# Mutations in a minibinder against a fungal N-terminal domain-containing protein from Apiospora

Target sequence: MADPLSVAGLAAGLVSLSLEVTSGITQYLDALKSRTEELDSARKHNEYLRVSIIAIQASVARAQPHHQAASQVVIDAIKQCECAIKSLEDLVAELTGCDSSTWQRVRLKGKKLRYAFDRPKVHQLTSRLADANATIGTALQILAM

Starting binder sequence: DARERALNRAIRRQERALRRVERRGTSPQIQFQAAIVRYQLAHYRFARAEVRLAEDGNIREFRRADRQFDRAMRELLRAVEA

Computed backbone of the complex, before any changes:
């Protein structure tokens, strides 16, 4: 776990980061004042992201010895997922007006955030989620080999 | 449209992958791999339904794809726990 190139360590970091970011997205979507097909789509892609991360973690735990021997391909795939999630984290910070440490503190203090529905911003979020999911889908394919 | 064509190619690729995985047997590991491929297939079909909804207003295909995606997600989560 201390080895930063270890597949298990990288996967654990990715899982932790992804759960934090997807929770922030849920918080943003819950704070909007609208129920539209665009929100349903964004929620679906966010849910897919969480399920995919769980599947990645399970796939790493089940990896065959030969899969571990080709671990640089797996490591690269996990790192690409991390980059996609960090890009998504940046977008969420922009949408909420605060970074991840701030939105966690606001939530812990019981404050409720409200945001006006902005269709272009919701479309941007959905597009970025779709991009992240495509990257994560590639990693799942590599891990399932 | 380029986006829909790319999704059609991804769907065909996943359909071929699913047949390949299913030929390997029914062990728990193979069933887990098949659940992943079915999940990705459902995702691509949902994305294609989103494009068609935006282009043609095809709400029925979108709602069907949404339900199939939810089913595939539940099946994958069940396979993770197995």
């Amino acid at each position: 776990m201390a080895d930063p190139l270890s597949v298990a360590g990288l996967a654990a970091g990715l899982v932790s980061l992804s759960l934090e970011v997807t929770s922030g997205i849920t918080q943003y979507l819950d704070a909007l004042k609208s129920r539209t097909e665009e929100l349903d789509s964004a929620r679906k892609h966010n849910e897919y992201l969480r399920v995919s991360i769980i599947a990645i973690q399970a796939s790493v735990a089940r990896a065959q010895p030969h899969h571990q021997a080709a671990s640089q391909v797996v490591i690269d795939a996990i790192k690409q997922c991390e980059c996609a999630i960090k890009s998504l984290e940046d977008l969420v910070a922009e949408l909420t007006g605060c970074d991840s440490s701030t939105w966690q503190r606001v939530r812990l203090k019981g404050k409720k955030l409200r945001y006006a529905f902005d269709r272009p911003k919701v479309h941007q979020l959905t597009s970025r989620l779709a991009d992240a999911n495509a990257t994560i889908g590639t990693a799942l394919q590599i891990l399932a080999m | 449209d380029a986006r829909e064509r790319a999704l059609n190619r991804a769907i065909r690729r996943q359909e071929r992958a699913l047949r390949r995985v299913e030929r390997r047997g029914t062990s728990p590991q193979i069933q887990f791999q098949a659940a992943i491929v079915r999940y990705q297939l459902a995702h691509y079909r949902f994305a294609r339904a989103e494009v068609r909804l935006a282009e043609d207003g095809n709400i029925r295909e979108f709602r069907r794809a949404d339900r199939q995606f939810d089913r595939a997600m539940r099946e994958l989560l069940r396979a993770v726990e197995a």

The site lay mainly on two helical stretches of the target, Ser41 to His66 and Ala130 to Ala144. The 82-residue binder faced it chiefly with helices 2 and 3. All structures and binding outcomes were estimated by computation, and none was measured. Each mutant was made from, and compared with, the best design up to that point, called the parent.

Mutant 1 carried E50R+A79Q. Binder Glu50 (helix 2) hydrogen-bonded to target Ser41 and His45, and the backbone of binder Ala79 (helix 3) to target Arg62. The mutant ranked lower and was dropped. Neither new residue held a stable contact. Arginine, longer than glutamate and unable to accept hydrogen bonds, may have suited the serine and histidine poorly.

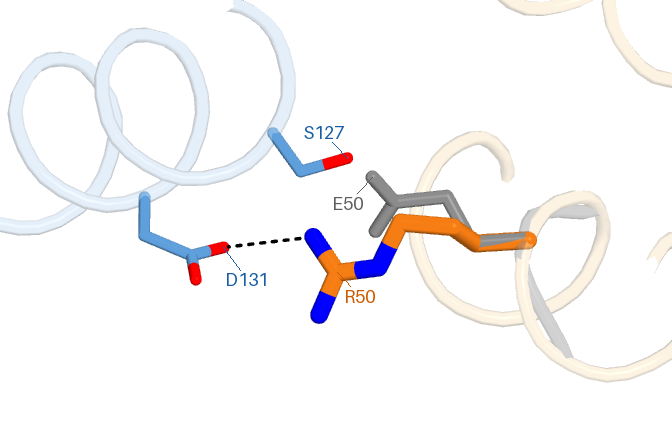
E50R near target Ser127 and Asp131, with the old binder overlaid on the new pose; close-ups show old side chains in gray, new ones in orange and target residues in blue. Dashes in these pictures mark polar contacts in a single prediction; the discussion ignores those that don't recur across predictions.

Mutant 2 carried A82L, at the binder's C-terminus, where the alanine backbone hydrogen-bonded to target Arg62. It was predicted to bind more tightly and became the parent. Leu82 only grazed Arg62, so the contacts did not explain the gain.

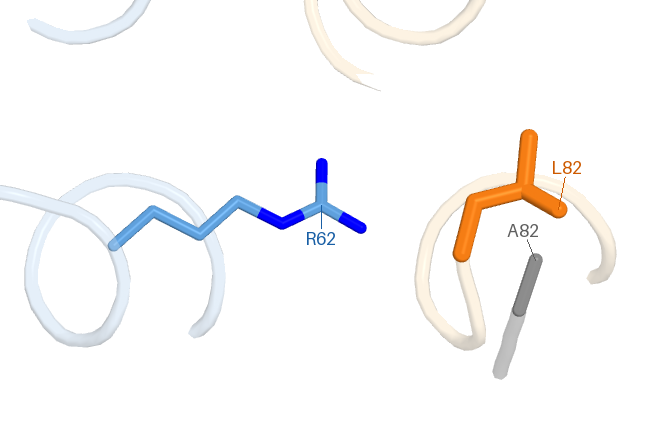
A82L with target Arg62.

Mutant 3 carried Y39D+E81Y. Binder Tyr39 (helix 2) lay against target Tyr48, Val51, Ser52 and Leu140, hydrogen-bonding to Ser52 and the Tyr48 backbone. Binder Glu81 (helix 3) scarcely reached target Arg62. The mutant ranked far lower and was discarded. It could not be placed reliably on the target, plausibly because a short, charged aspartate replaced a ring in largely nonpolar surroundings.

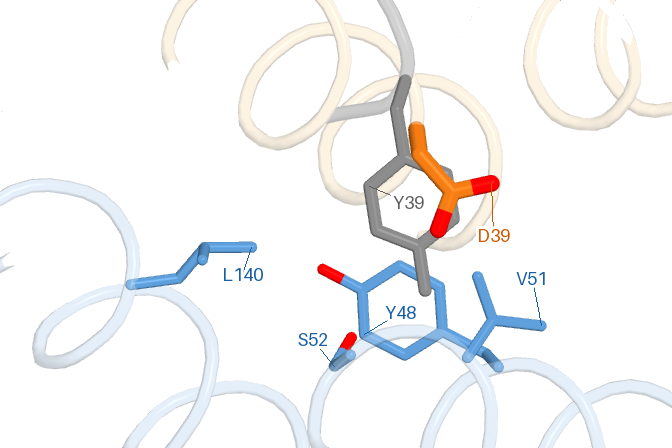
Y39D overlaid on the parent's pose, with target Tyr48, Val51, Ser52 and Leu140.

Mutant 4 carried H43Y+V80A. Binder His43 (helix 2) rested on target Tyr48, while binder Val80 (helix 3) touched target Ala58 and made a backbone hydrogen bond to Arg62. The pair ranked higher and was carried forward. Tyr43 contacted target His45, Tyr48 and Asn133 and hydrogen-bonded to His45 and Asn133, whereas Ala80 made only marginal contact. The longer tyrosine may have helped by bridging both stretches of the site, although it was not tested alone.

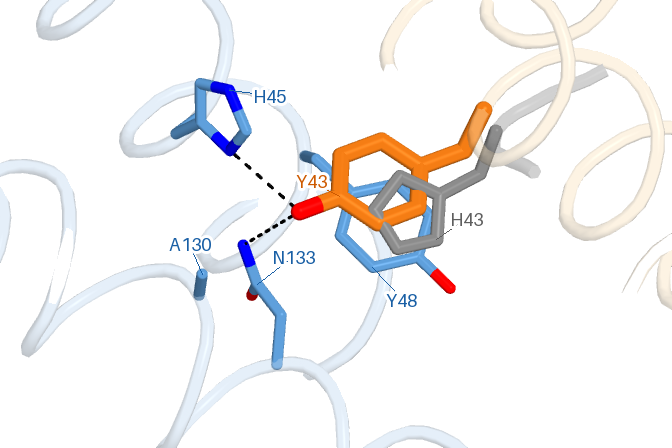
H43Y with target His45, Tyr48, Ala130 and Asn133.

Mutant 5 carried F46L+L77V. Binder Phe46 (helix 2) lay against target Lys44, and binder Leu77 (helix 3) against target Val51 and Ile54. Predicted binding was much weaker, and the parent stood. Leu46 still met Lys44, but Val77 no longer reached Ile54. Binder Tyr39 also lost its packing against target Ser52, and binder Glu50 its bond to target His45. The smaller side chains probably filled the interface less well.

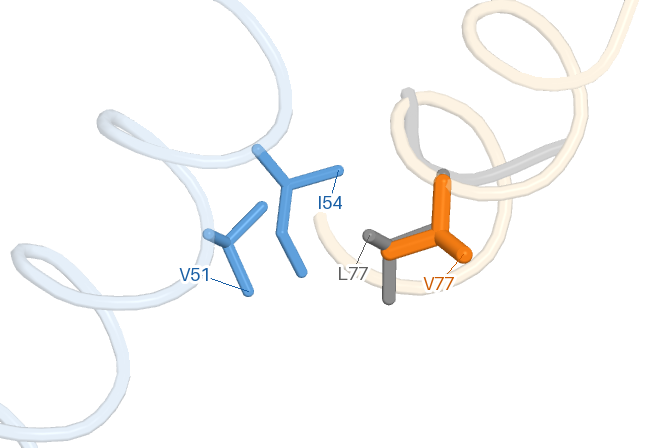
L77V with target Val51 and Ile54.

Mutant 6 carried E50Q+D70E+L77K. Binder Glu50 bonded to target Ser41 and His45, and binder Leu77 covered target Val51 and Ile54. Binder Asp70 (helix 3) formed a salt bridge with target Lys44, close to the like-charged Glu47. This combination ranked far lower and was rejected. Its position on the target was uncertain. A charged lysine on the hydrophobic patch was a likely cause, though not an isolated one.

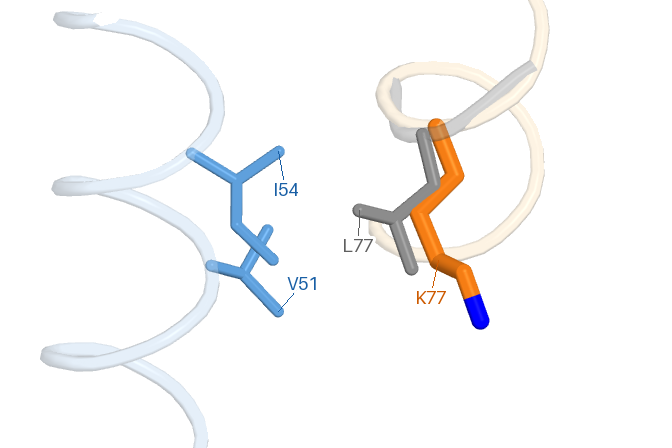
L77K overlaid on the parent's pose, with target Val51 and Ile54.

Mutant 7 carried F46N alone, replacing the binder ring that lay against target Lys44. It was predicted to bind much more weakly and was not kept. Asn46 still touched Lys44 and even added a hydrogen bond, but binder Tyr39 lost its bonds and packing with target Ser52. An aromatic ring at position 46 may therefore have steadied the wider interface in a way that one hydrogen bond could not.

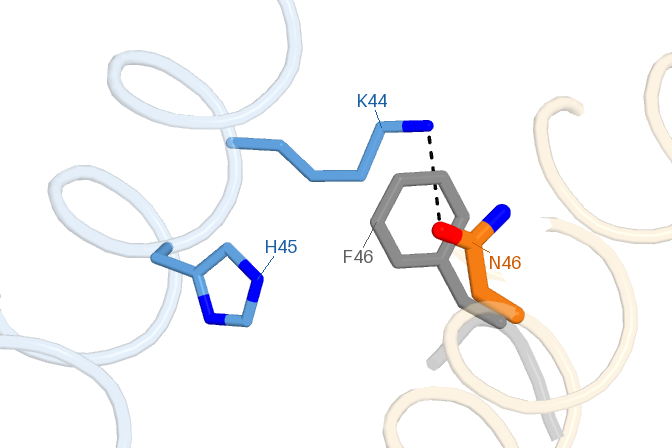
F46N with target Lys44 and His45.

Mutant 8 carried Y39N+Q40N+L77E. Binder Tyr39 contacted target Tyr48, Val51 and Ser52, and binder Leu77 met target Val51 and Ile54. Binder Gln40 (helix 2) hydrogen-bonded to target Gln141 and the Gly137 backbone. The mutant fell far below the parent and was dropped. No dependable binding arrangement emerged, probably because polar groups replaced two nonpolar contacts while position 40 lost reach.

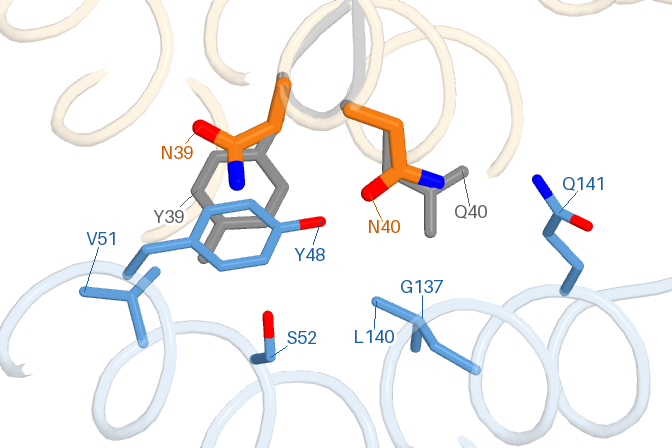
Y39N and Q40N overlaid on the parent's pose, with target Tyr48, Val51, Ser52, Gly137, Leu140 and Gln141.

Mutant 9 carried I36V+Q40R+F46Y, all in helix 2. Binder Ile36 touched target Leu140, binder Gln40 bonded to target Gly137 and Gln141, and binder Phe46 rested on target Lys44. Tighter binding was predicted, and this became the parent. Val36 met both Leu140 and Gln141, and Tyr46 kept a ring against Lys44. Arg40 lay along Gly137 and Gln141, hydrogen-bonding to Thr138 and Gln141. Binder Phe32 and Tyr39 gained contacts with target Ala144 and Leu140, respectively. A closer fit to this stretch may explain the gain, which could not be assigned to one mutation.

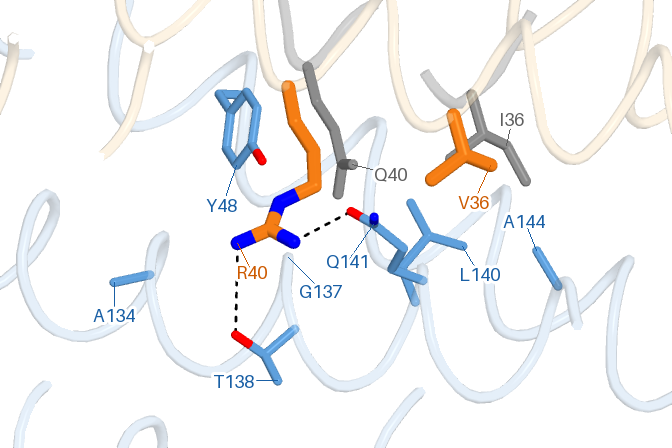
Q40R and I36V with target Tyr48, Ala134, Gly137, Thr138, Leu140, Gln141 and Ala144.

Mutant 10 carried R3Y+Y43T. Binder Arg3 (helix 1) had no lasting target contact, whereas binder Tyr43 spanned target His45, Tyr48 and Asn133. It ranked far lower, leaving the parent in place. Tyr3 stayed off the target, and Thr43 touched only Tyr48. Although binder Tyr46 now also met Tyr48, binder Tyr39 lost packing against target Ser52 and Leu140. Threonine was probably too short to bridge the site.

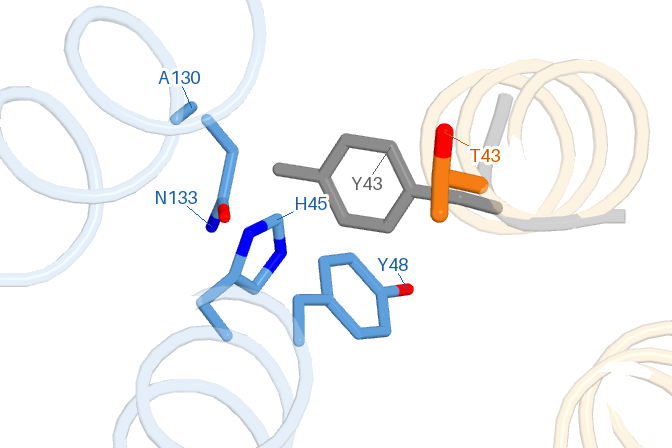
Y43T with target His45, Tyr48, Ala130 and Asn133.

Mutant 11 carried Y39N+Y43N+Q68E. The two binder tyrosines shared target Tyr48 and between them reached His45, Val51, Ser52, Asn133 and Leu140. Binder Gln68 (helix 3) made no regular contact. The mutant was predicted to bind far more weakly and was set aside. Both asparagines touched Tyr48, and Asn43 bonded to the target Ala130 backbone, but the tyrosines' other contacts vanished and Glu68 added none. The small amides apparently could not replace the rings' broad surfaces.

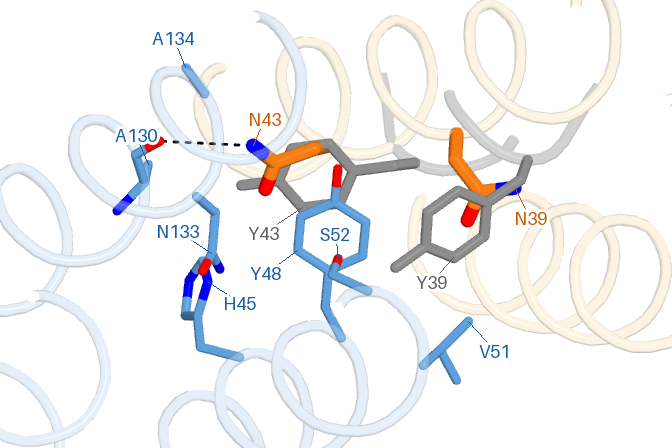
Y43N and Y39N with target His45, Tyr48, Val51, Ser52, Ala130, Asn133 and Ala134.

Mutant 12 carried Y43T+M73N+A80W. Binder Tyr43 linked target His45, Tyr48 and Asn133, binder Met73 (helix 3) lay on target Glu47 and Val51, and the binder Ala80 backbone bonded to target Arg62. The set ranked far lower and was discarded. The complex could not be modelled with confidence. Lost packing at positions 43 and 73, or the bulk of tryptophan, could have been responsible.

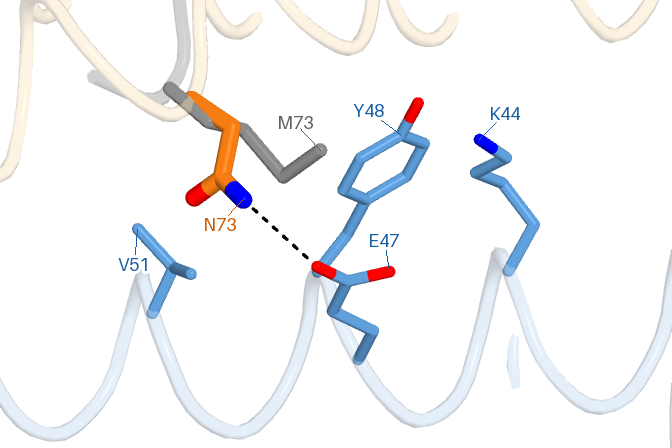
M73N with target Lys44, Glu47, Tyr48 and Val51.

Mutant 13 carried E50Q alone, at the binder glutamate bonded to target Ser41 and His45. It ranked about level with the parent, which was retained. Gln50 made both hydrogen bonds, suggesting that the negative charge was dispensable and that the loss in mutant 6 arose mainly from its other mutations.

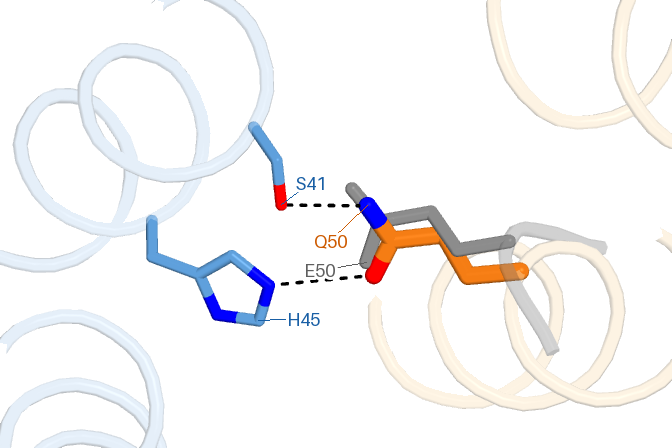
E50Q with target Ser41 and His45.

Mutant 14 carried Y39Q+R40H+A80W. Binder Tyr39 contacted target Tyr48, Val51, Ser52 and Leu140, binder Arg40 engaged target Gly137, Thr138 and Gln141, and binder Ala80 bonded to target Arg62. Much weaker binding was predicted, and the mutant was rejected. The binder shifted: Gln39 only brushed Tyr48 and Val51, His40 bonded to Tyr48 instead, and Trp80 met target Ile54. Binder Phe32 left target Ser59 and Arg62, and binder Gln14 lost its bond to target Gln141. The new contacts apparently did not compensate for those lost.

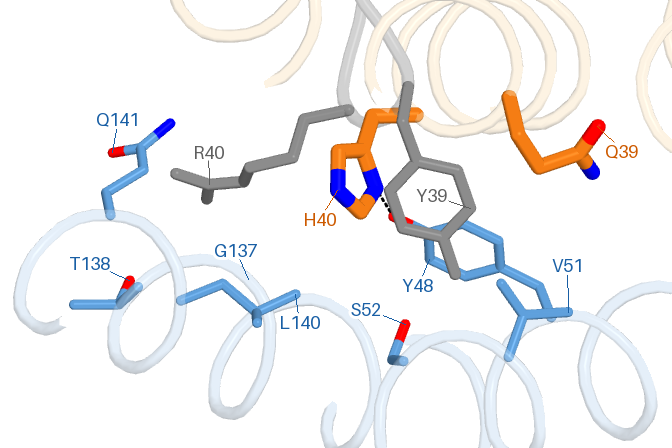
R40H and Y39Q with target Tyr48, Val51, Ser52, Gly137, Thr138, Leu140 and Gln141.

Mutant 15 carried A17S+A79Q. Binder Ala17 (helix 1) just reached target Gln141, and the binder Ala79 backbone bonded to target Arg62. Predicted binding was essentially unchanged, so the parent remained. Both contacts persisted. The tolerance of A79Q here pointed to E50R as the likelier liability in mutant 1, although the parents differed.

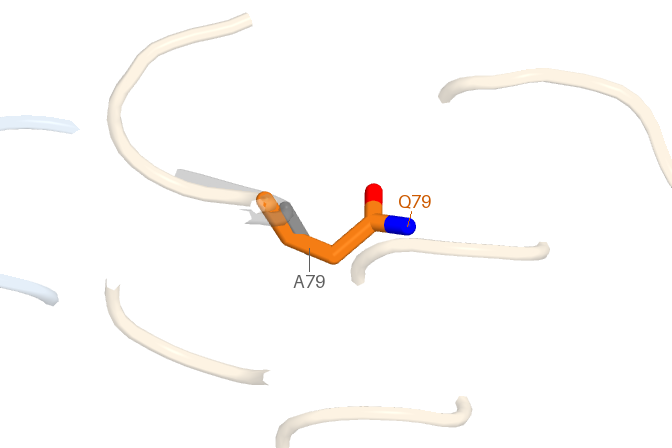
A79Q, with no target residue near enough to be drawn.

Mutant 16 carried V37A+D66E. Binder Val37 (helix 2) grazed target Gln141, and binder Asp66 (helix 3) formed a salt bridge with target Lys44. It ranked about the same and was not adopted. Ala37 lost contact and Glu66 hardly touched Lys44. The salt bridge may have been expendable because binder Asp70 paired with the same lysine.

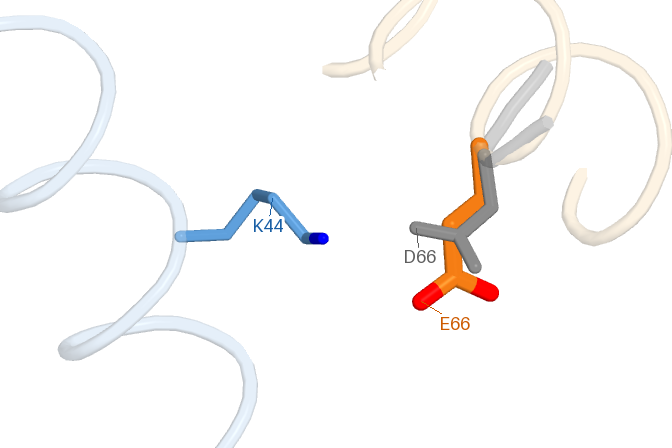
D66E with target Lys44.

Mutant 17 carried A79Y, at the binder alanine whose backbone bonded to target Arg62. The ranking was essentially unchanged, and the parent was kept. Tyr79 preserved the bond, consistent with a main-chain contact that depended little on the side chain.

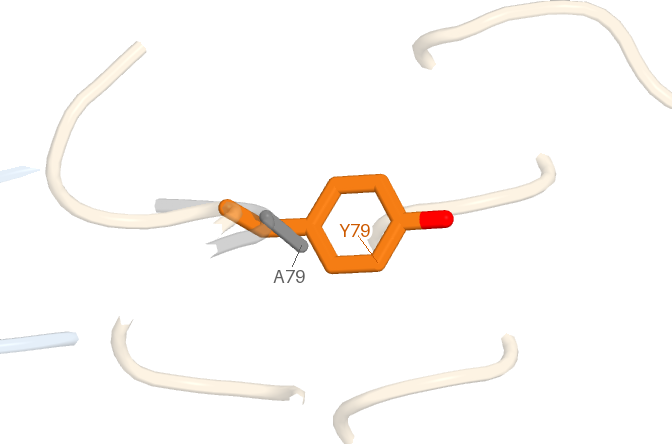
A79Y, with no target residue near enough to be drawn.

The best design was mutant 9, which differed from the start by I36V+Q40R+H43Y+F46Y+V80A+A82L. It ranked far higher than the starting binder, and its interface was predicted with confidence.

Final binder sequence: DARERALNRAIRRQERALRRVERRGTSPQIQFQAAVVRYRLAYYRYARAEVRLAEDGNIREFRRADRQFDRAMRELLRAAEL

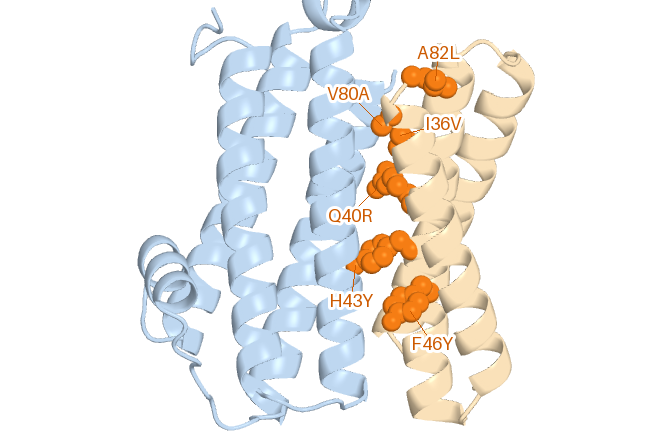
The final complex, with the target in pale blue, the binder in pale orange and side chains that differ from the start as orange spheres.

For this target, the predictions favored three aromatic residues on binder helix 2: Tyr39 against target Tyr48, Val51, Ser52 and Leu140; Tyr43 bridging target His45, Tyr48 and Asn133; and Phe or Tyr at position 46 against target Lys44. They also favored a long hydrogen-bond donor, Arg40, toward target Thr138 and Gln141. Nonpolar binder residues completed the interface, with Phe32 and Val36 near target Ala144 and Leu140, and Met73 and Leu77 over target Val51 and Ile54. Binder position 50 accepted Glu or Gln, position 79 tolerated varied side chains, and Leu82 helped for unclear reasons.

The predictions argued against smaller or nonaromatic residues at binder positions 39, 43 and 46, and against shortening or charging Leu77. Arg50, Asn73 and Trp80 also appeared only in lower-ranked mutants. Of these cautions, only that against Asn46 rested on a single mutation; the rest were inferred from combinations.